# Reading a Designed Interface, Mutation by Mutation

The target is the putative restriction endonuclease domain-containing protein from *Sulfoacidibacillus ferrooxidans*.

Target sequence: MAAVNPEDLERYEMIEGVVYDMSPSPSEGHQRATTAIGSLFFSAFKGQCRTYVSPFDVWPTGDTKDAYVQPDVTVICNANKITHDGCVGAPDLVVEVLSPSTAGKDRKAKLHLYQRSGVREYWIVDPVMRTVEVFSIDQNIFGPAETYAAGEDEFVPVGIKEGLQISLGDIFN

Starting binder sequence: NDDDDDDDDEEESREYAEEMMIAAAMLKPLFAEREALEKKLADDPGDKEAAAMIAEVNKELKEVFFILLKYKKKYRKLKQ

Predicted complex (target, then binder):
């Protein structure tokens, strides 16, 4: 009798009716960036928002029969969206850390999904190029990304919390 | 903490886990089929048969995925 490990089954996403296989193992750089951001956000948001790292189920539109994602880092400031199963409704901030297996295929679909769901801030983190692209919601539309690069910038501002900045050195070093 | 209650939950949990495993096993060949069709369409973007087959595979992937999510939810509920 084989035991089912839920973690083996939590590497799929569904966006606009298309199911994506996210199963390839993350690189060391992916893991390091995810851990750093998750830890920094947990500390910075404690007492105000909940911070989760993958695997963590999110139904950003609020309909559990619609889009289903597992962002690398999720910040949720409205506790009413948090259930036993995950987050039902749009998180306040979502971080996706790029990996070779996921780059490009679902990027446009995820950007559109998070925008129409009402996510306030969306980060795309490239651990190879050591960059952070930040999309911020304005009147239900993401503006152009603000891009921050290690070696050129010291900090990334976190728009959903006034005065909060995250060190690029902490994310990538 | 009755032994009979524990046995029923454990058997039910095992059944849900098996259904999750069956659904997950069905997804893998469907992903492989879609990848092959996507390569065929990339080589010949006018290949309408490949495009139609991709739509069929996506529909089947979605159906199997909802079965997986259904049993995942049932499994989690028993583990509360």
């Amino acid at each position: 009798m084989a035991a089912v490990n839920p973690e083996d089954l939590e590497r799929y996403e569904m966006i606009e009716g298309v199911v994506y296989d996210m199963s390839p193992s993350p690189s060391e750089g992916h893991q390091r960036a995810t851990t750093a951001i998750g830890s920094l956000f947990f500390s910075a948001f404690k007492g105000q928002c909940r911070t989760y790292v993958s695997p963590f189920d999110v139904w950003p539109t609020g309909d559990t029969k619609d889009a289903y994602v597992q962002p690398d880092v999720t910040v949720i400031c409205n506790a009413n969206k948090i259930t036993h199963d995950g987050c039902v409704g749009a998180p306040d901030l979502v971080v996706e850390v790029l990996s070779p297996s996921t780059a490009g295929k679902d990027r446009k679909a995820k950007l559109h999904l998070y925008q129409r769901s009402g996510v306030r801030e969306y980060w795309i983190v490239d651990p190879v190029m050591r960059t952070v692209e930040v999309f911020s919601i304005d009147q239900n539309i993401f503006g152009p990304a603000e891009t921050y690069a290690a070696g050129e910038d010291e900090f990334v501002p976190v728009g959903i919390k006034e005065g909060l900045q995250i060190s690029l050195g902490d994310i990538f070093n | 903490n009755d032994d009979d209650d524990d046995d029923d939950d454990e058997e039910e949990s095992r059944e849900y886990a098996e259904e999750m495993m069956i659904a997950a096993a069905m997804l893998k060949p469907l992903f492989a089929e879609r990848e092959a069709l996507e390569k065929k369409l990339a080589d010949d973007p006018g290949d309408k048969e490949a495009a139609a087959m991709i739509a069929e595979v996506n529909k089947e992937l979605k159906e199997v995925f909802f079965i997986l999510l259904k049993y995942k939810k049932k499994y989690r509920k028993l583990k509360q």

Every structure and outcome below is computed, not measured, so real binding may differ from what the model predicts.

## Round 1: F31Y/E38Q/K72R

From what the model says, F31Y/E38Q/K72R likely diminishes binding, and by a wide margin. In the working design, F31 on helix 1 lies against the target's Y12, V19, Y20 and D21. On helix 2, K72 forms a salt bridge with target D57 and a hydrogen bond to target Y68, while E38 on helix 1 has no steady partner. The variant gives no reliable placement, so its new contacts cannot be read. One possible reason is that tyrosine brings a polar hydroxyl into a largely hydrophobic site, but the three mutations are not separated. The working design stays as it was.

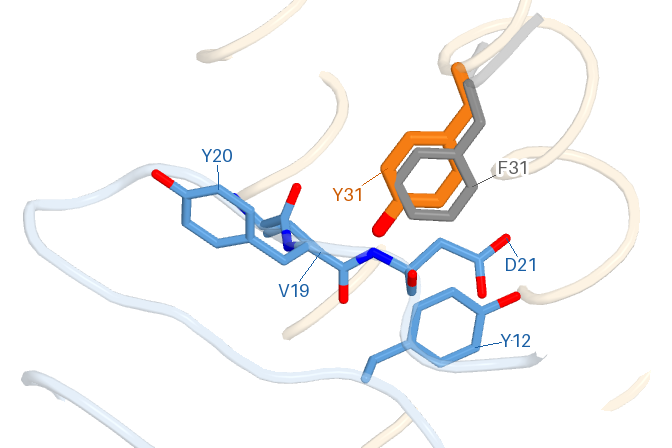
Binder F31Y, with the old side chain in gray, the new one in orange and target residues Y12, V19, Y20 and D21 in blue. Here and below, any dashes link polar atoms that lie close in one sampled model; a bond that most other predictions lack is treated as absent in the text.

## Round 2: A24E

In silico, the A24E variant's affinity improves over the working design. A24, on helix 1, only grazes the target's L9 and Y12. E24 rests against both, and its side chain hydrogen-bonds to the backbone of target E10 and to target Y12. The likely reason is reach: glutamate is longer than alanine and polar at its tip. Nearby, binder M20 now meets target P6, K62 meets M14 and K73 meets D85. A24E is carried forward.

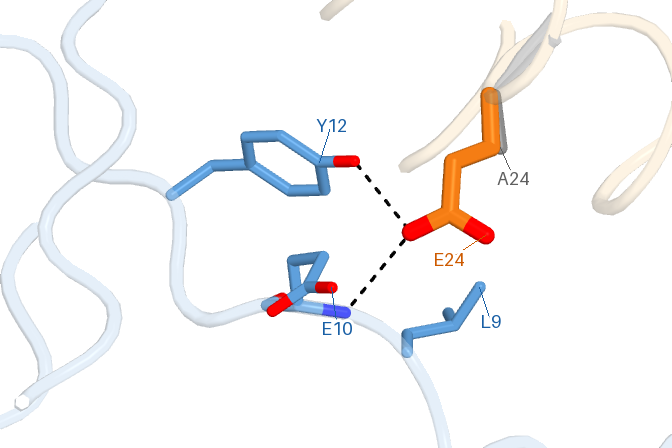
Binder A24E beside target residues L9, E10 and Y12.

## Round 3: E18P/K62F/F66Y

Should the binder carry E18P/K62F/F66Y, its affinity for the target is predicted to fall sharply. Position 18, on helix 1, has no steady target contact before or after. On helix 2, F62 keeps the lysine's contact with target M14 and adds G17 and K65, while Y66 gives up M14 and lies against T64 and K65. Meanwhile E24 loses both hydrogen bonds and its contact with target Y12. Proline fits poorly within a helix, so E18P may be disturbing helix 1, though the set does not isolate it. None of the three is kept.

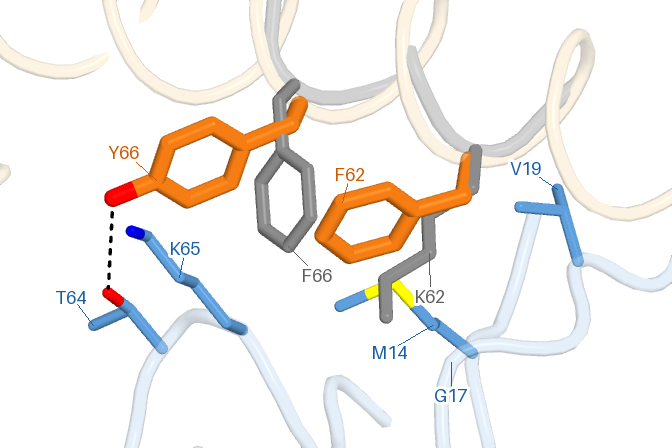
Binder K62F and F66Y near target residues M14, G17, V19, T64 and K65.

## Round 4: A17T/L27F/K73D

Swapping in A17T/L27F/K73D is expected to leave a much weaker binder of the target. On helix 1, T17 loses alanine's contact with target V4, whereas F27 keeps the leucine's contact with Y12 and adds V4 and V19. On helix 2, K73 has been forming a salt bridge with target D85; D73 sets a negative charge near that same aspartate. The whole pose shifts, and E24 loses its side-chain hydrogen bonds to target E10 and Y12. The reversed charge at 73 may contribute, but its share is unknown. The working design is unchanged.

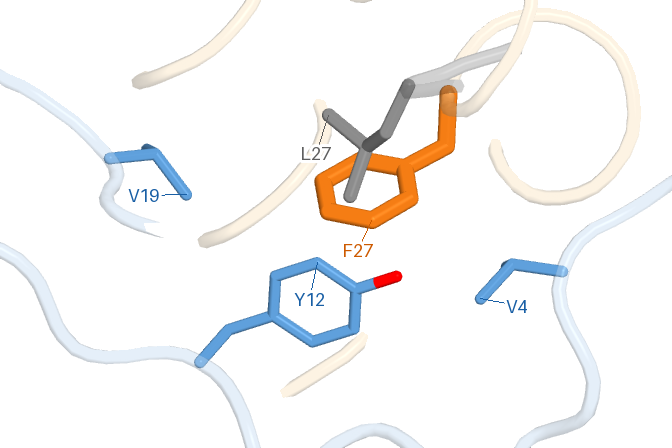
Binder L27F beside target residues V4, Y12 and V19.

## Round 5: A17F/E18W/N58L

A17F/E18W/N58L is predicted to be strongly unfavorable for binding. F17, on helix 1, touches more of the target than alanine does, reaching P6 and L9 as well as V4. W18 finds no steady contact, and on helix 2 L58 loses asparagine's slight touch on target V18. Binder M21 also lets go of V4, and E24 now sits close to target E10. Repulsion between those two negative charges may play a part, but the contacts do not fully explain so large a drop. The set is dropped.

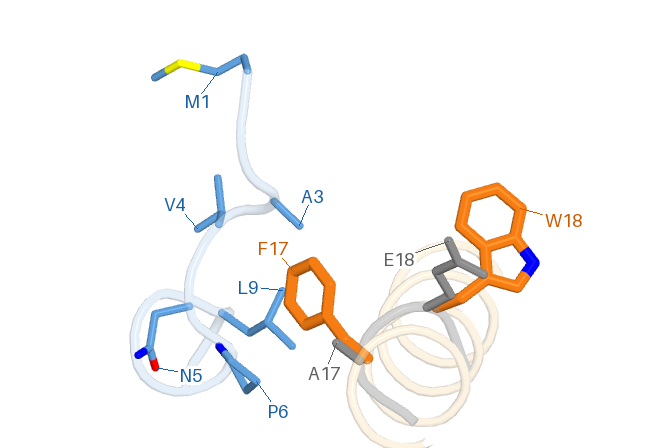
Binder A17F and E18W near target residues M1, A3, V4, N5, P6 and L9.

## Round 6: F65A

Relative to the working design, F65A seems, in the model, to strongly disfavor complex formation with the target. F65, on helix 2, lies against the target's Y12, M14, V19 and Y68. Alanine has no ring to cover that surface, which is the likely reason, and the variant yields no dependable pose. Because this mutation is tested alone, the predicted loss belongs to it. F65 stays.

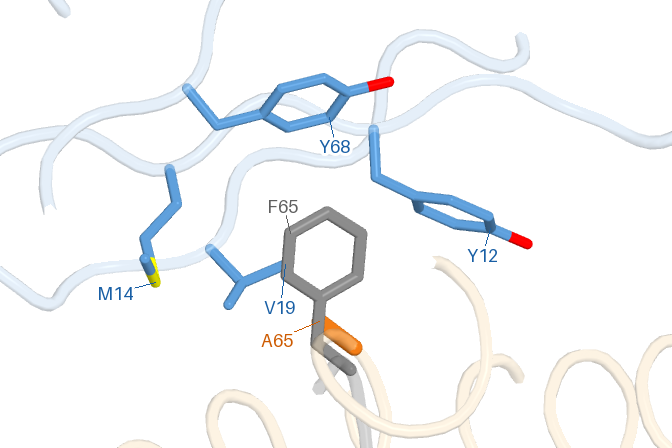
Binder F65A beside target residues Y12, M14, V19 and Y68.

## Round 7: Q80L

From what the model says, Q80L likely has no effect on binding. Q80, in the loop at the binder's end, rests against target H84 and hydrogen-bonds to it. L80 keeps the contact but, with a nonpolar side chain, not the hydrogen bond, and binder K73 loses its packing against target D85. The inference is that the bond to H84 contributes little. Q80 is retained.

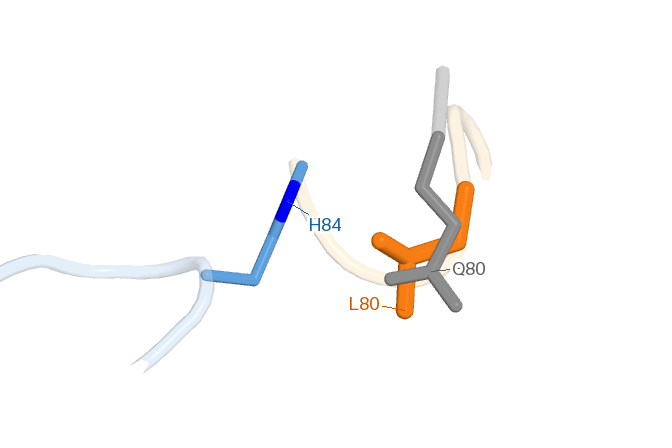
Binder Q80L beside target residue H84.

## Round 8: F31Y/L61F/K62E

In silico, the F31Y/L61F/K62E variant's affinity declines greatly relative to the working design. Before the change, F31 lies against the target's Y12, V19, Y20 and D21, while on helix 2 L61 meets V19 and K62 meets M14. No trustworthy pose emerges afterward, so the new contacts are unknown. F31Y appears here for a second time, again in company, and its hydroxyl may again suit the site badly. The contacts cannot say which mutation matters most. All three are left out.

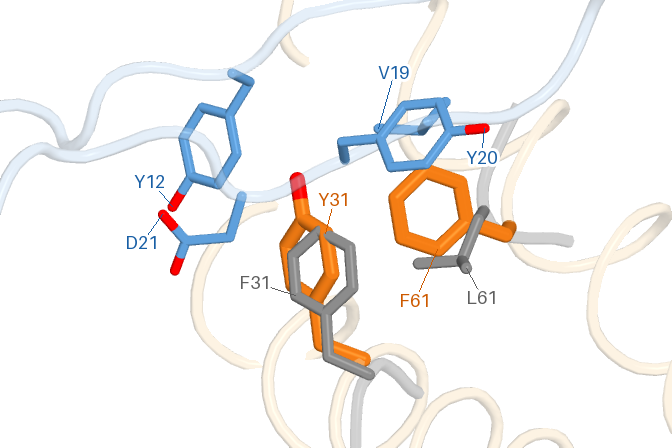
Binder F31Y and L61F, laid onto the earlier design's pose, near target residues Y12, V19, Y20 and D21.

## Round 9: L27M/Y75W/K77D

Should the binder carry L27M/Y75W/K77D, its affinity for the target is predicted to rise. M27, on helix 1, keeps the leucine's contact with target Y12. On helix 2, W75 keeps the tyrosine's contact with P6, and its larger aromatic surface may help there. D77 replaces a lysine that only brushes target H84, and it places a negative charge near target D85, which would not be expected to help by itself. The gain belongs to the set, and all three mutations join the working design.

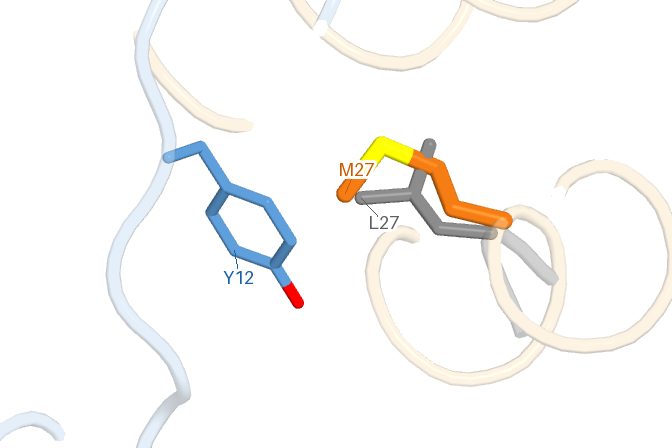
Binder L27M beside target residue Y12.

## Round 10: M21I/E24R/K62Y

Swapping in M21I/E24R/K62Y is expected to leave a weaker binder of the target. On helix 1, M21 lies against target V4 and L9, but I21 makes only slight contact with A3 and V4. R24 still covers L9 and Y12, yet loses both of glutamate's hydrogen bonds and its contact with E10. On helix 2, Y62 rests more firmly than lysine against M14 and G17. The lost hydrogen bonds at 24 are a plausible cause, though not an isolated one. The working design stands.

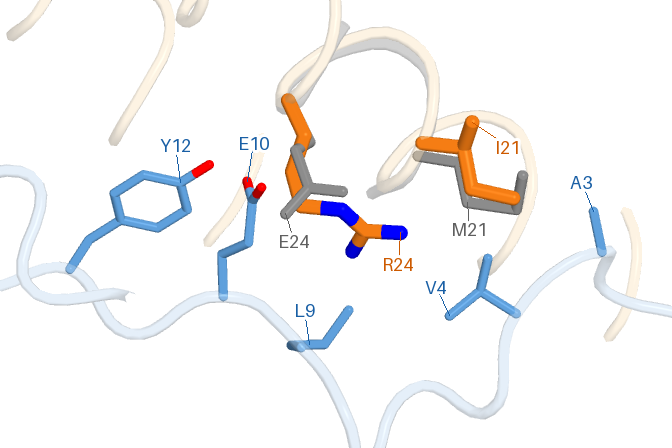
Binder M21I and E24R near target residues A3, V4, L9, E10 and Y12.

## Round 11: A17M/F66M/L69M

A17M/F66M/L69M is predicted to be favorable for binding. On helix 1, A17 meets target V4 and P6; M17 covers A3, V4, N5, P6 and L9. On helix 2, M66 holds M14 and K65 more loosely than phenylalanine does, and M69 keeps the leucine's contact with Y68. Binder K62 also gains contacts with target G17 and K65, including a hydrogen bond to K65's backbone. Methionine's long, flexible, nonpolar chain may explain the better coverage at 17, but the gain is shared. All three mutations are carried forward.

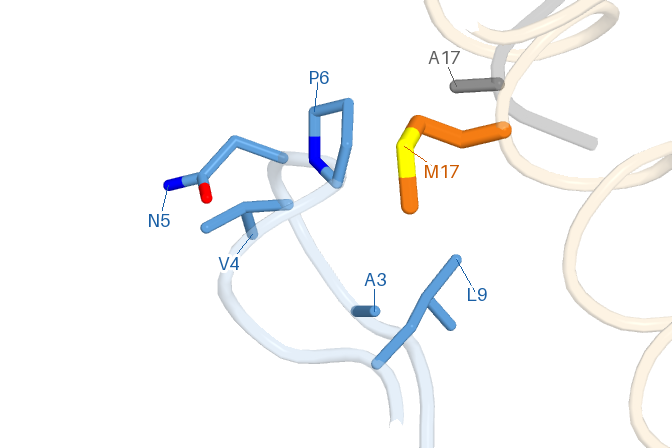
Binder A17M beside target residues A3, V4, N5, P6 and L9.

## Round 12: E24F/E38Q/R76H

Relative to the working design, E24F/E38Q/R76H seems, in the model, to strongly disfavor complex formation with the target. On helix 1, F24 keeps L9 and Y12 but loses E10 and both hydrogen bonds, and Q38 loses E38's salt bridge with target K105. On helix 2, R76 has been pairing with target D57 and D85; H76 keeps only D85, through a hydrogen bond and packing, and adds H84. Lost charge pairing is a likely contributor, with no single mutation singled out. Nothing is carried forward.

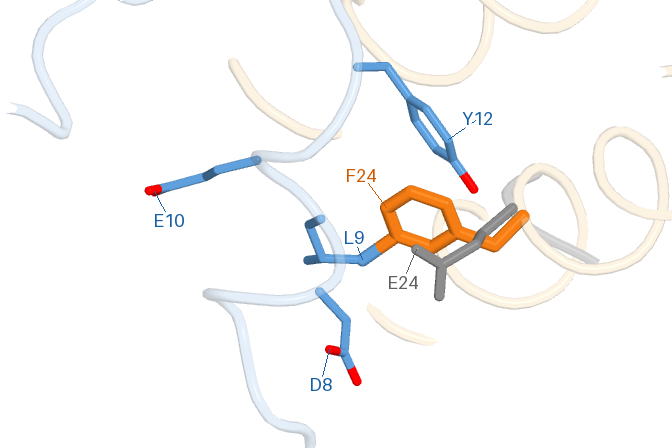
Binder E24F near target residues D8, L9, E10 and Y12.

## Round 13: M20I/R34I/Q80T

From what the model says, M20I/R34I/Q80T likely diminishes binding by a large amount. On helix 1, I20 keeps target P6 but loses L9, and I34 loses arginine's hydrogen bond to the backbone of V19. In the end loop, T80 no longer reaches H84. E24 also loses its bond to E10's backbone. Isoleucine's side chain cannot hydrogen-bond, so R34I may carry part of the cost. The original three residues remain.

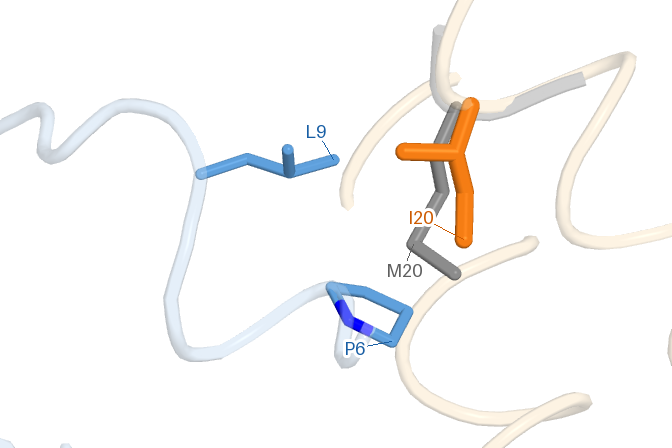
Binder M20I beside target residues P6 and L9.

## Round 14: E24N/K62W/Q80R

In silico, the E24N/K62W/Q80R variant's affinity declines relative to the working design. N24 keeps target L9 and the hydrogen bond to Y12, but loses E10 and its backbone bond. On helix 2, W62 reaches M14 and G17 but gives up K65, including the hydrogen bond to its backbone. R80 still rests against H84. Asparagine is shorter than glutamate, which may be why E10 is lost. The set is not adopted.

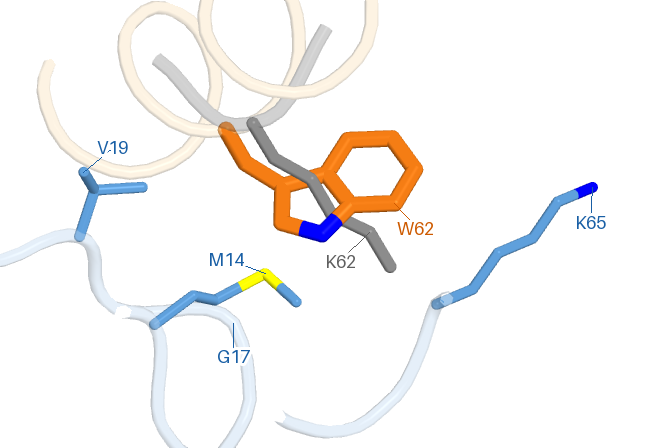
Binder K62W near target residues M14, G17, V19 and K65.

## Round 15: K73E/R76Y/D77Y

Should the binder carry K73E/R76Y/D77Y, its affinity for the target is predicted to fall. All three positions are on helix 2. E73 loses lysine's salt bridge with target D85, and Y76 trades arginine's links to D57 and D85 for contact with P6 and a hydrogen bond to E7. Y77 removes a negative charge near D85 but finds no steady contact. Losing two positive charges beside acidic target residues is the likely cost. The working design is kept.

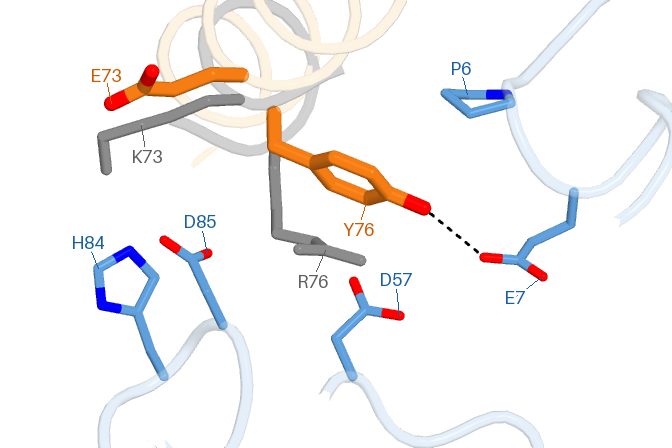
Binder K73E and R76Y near target residues P6, E7, D57, H84 and D85.

## Round 16: E24Y

Swapping in E24Y is expected to leave a much weaker binder of the target. Y24 still lies against L9, E10 and Y12 and still bonds to E10's backbone, but the hydrogen bond to target Y12 is gone. Around it, binder M17 and M20 both lose target L9, and N58 loses V18. The bulkier ring may be displacing these neighbors. With only one mutation made, the predicted loss is its own. E24 stays.

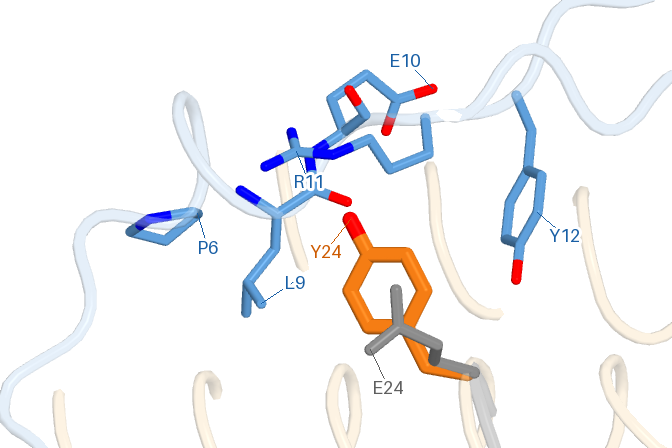
Binder E24Y near target residues P6, L9, E10, R11 and Y12.

## The Final Design

The best design overall is the one set in round 11, carrying A17M/A24E/L27M/F66M/L69M/Y75W/K77D. It is predicted to bind far better than the starting design.

Final binder sequence: NDDDDDDDDEEESREYMEEMMIAEAMMKPLFAEREALEKKLADDPGDKEAAAMIAEVNKELKEVFMILMKYKKKWRDLKQ

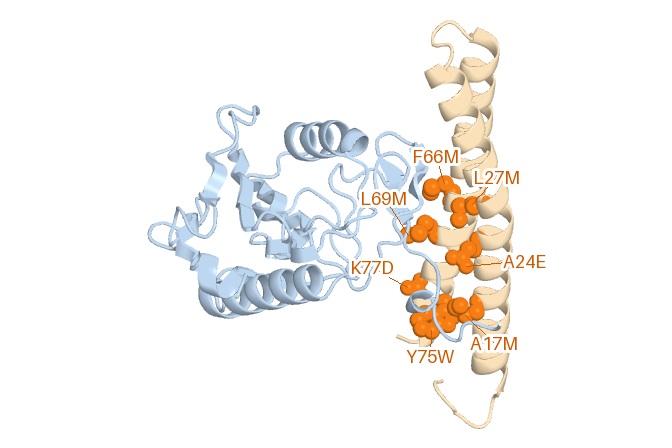
The whole final complex, with the target in pale blue, the binder in pale orange and the side chains that differ from the start as orange spheres.

## What This Target Wants from a Binder

The predictions favor a nonpolar surface along helix 1 facing the target's A3 to Y12 stretch. Methionine serves at 17, 20, 21 and 27, while threonine or phenylalanine at 17, isoleucine at 20 or 21, and phenylalanine at 27 appear only in losing sets. Phenylalanine is favored at 31 and 65. The case is clearest at 65, where alanine fails alone; tyrosine at 31 fails twice, but always in company.

Position 24 wants glutamate, long enough and polar enough to bond with both E10's backbone and Y12. Tyrosine fails there alone, and arginine, phenylalanine and asparagine fail within sets.

Helix 2 should present positive charge to the target's D57 and D85, through K72, K73 and R76. Acidic residues at 73, and histidine or tyrosine at 76, accompany losses. R34 and E38 also look worth keeping, as does K62, whose four replacements all sit in losing sets. Position 80 appears more forgiving, since leucine there changes little.

What to avoid is extra bulk or contact for its own sake: several losing variants touch more of the target at the mutated position, yet are predicted to bind worse.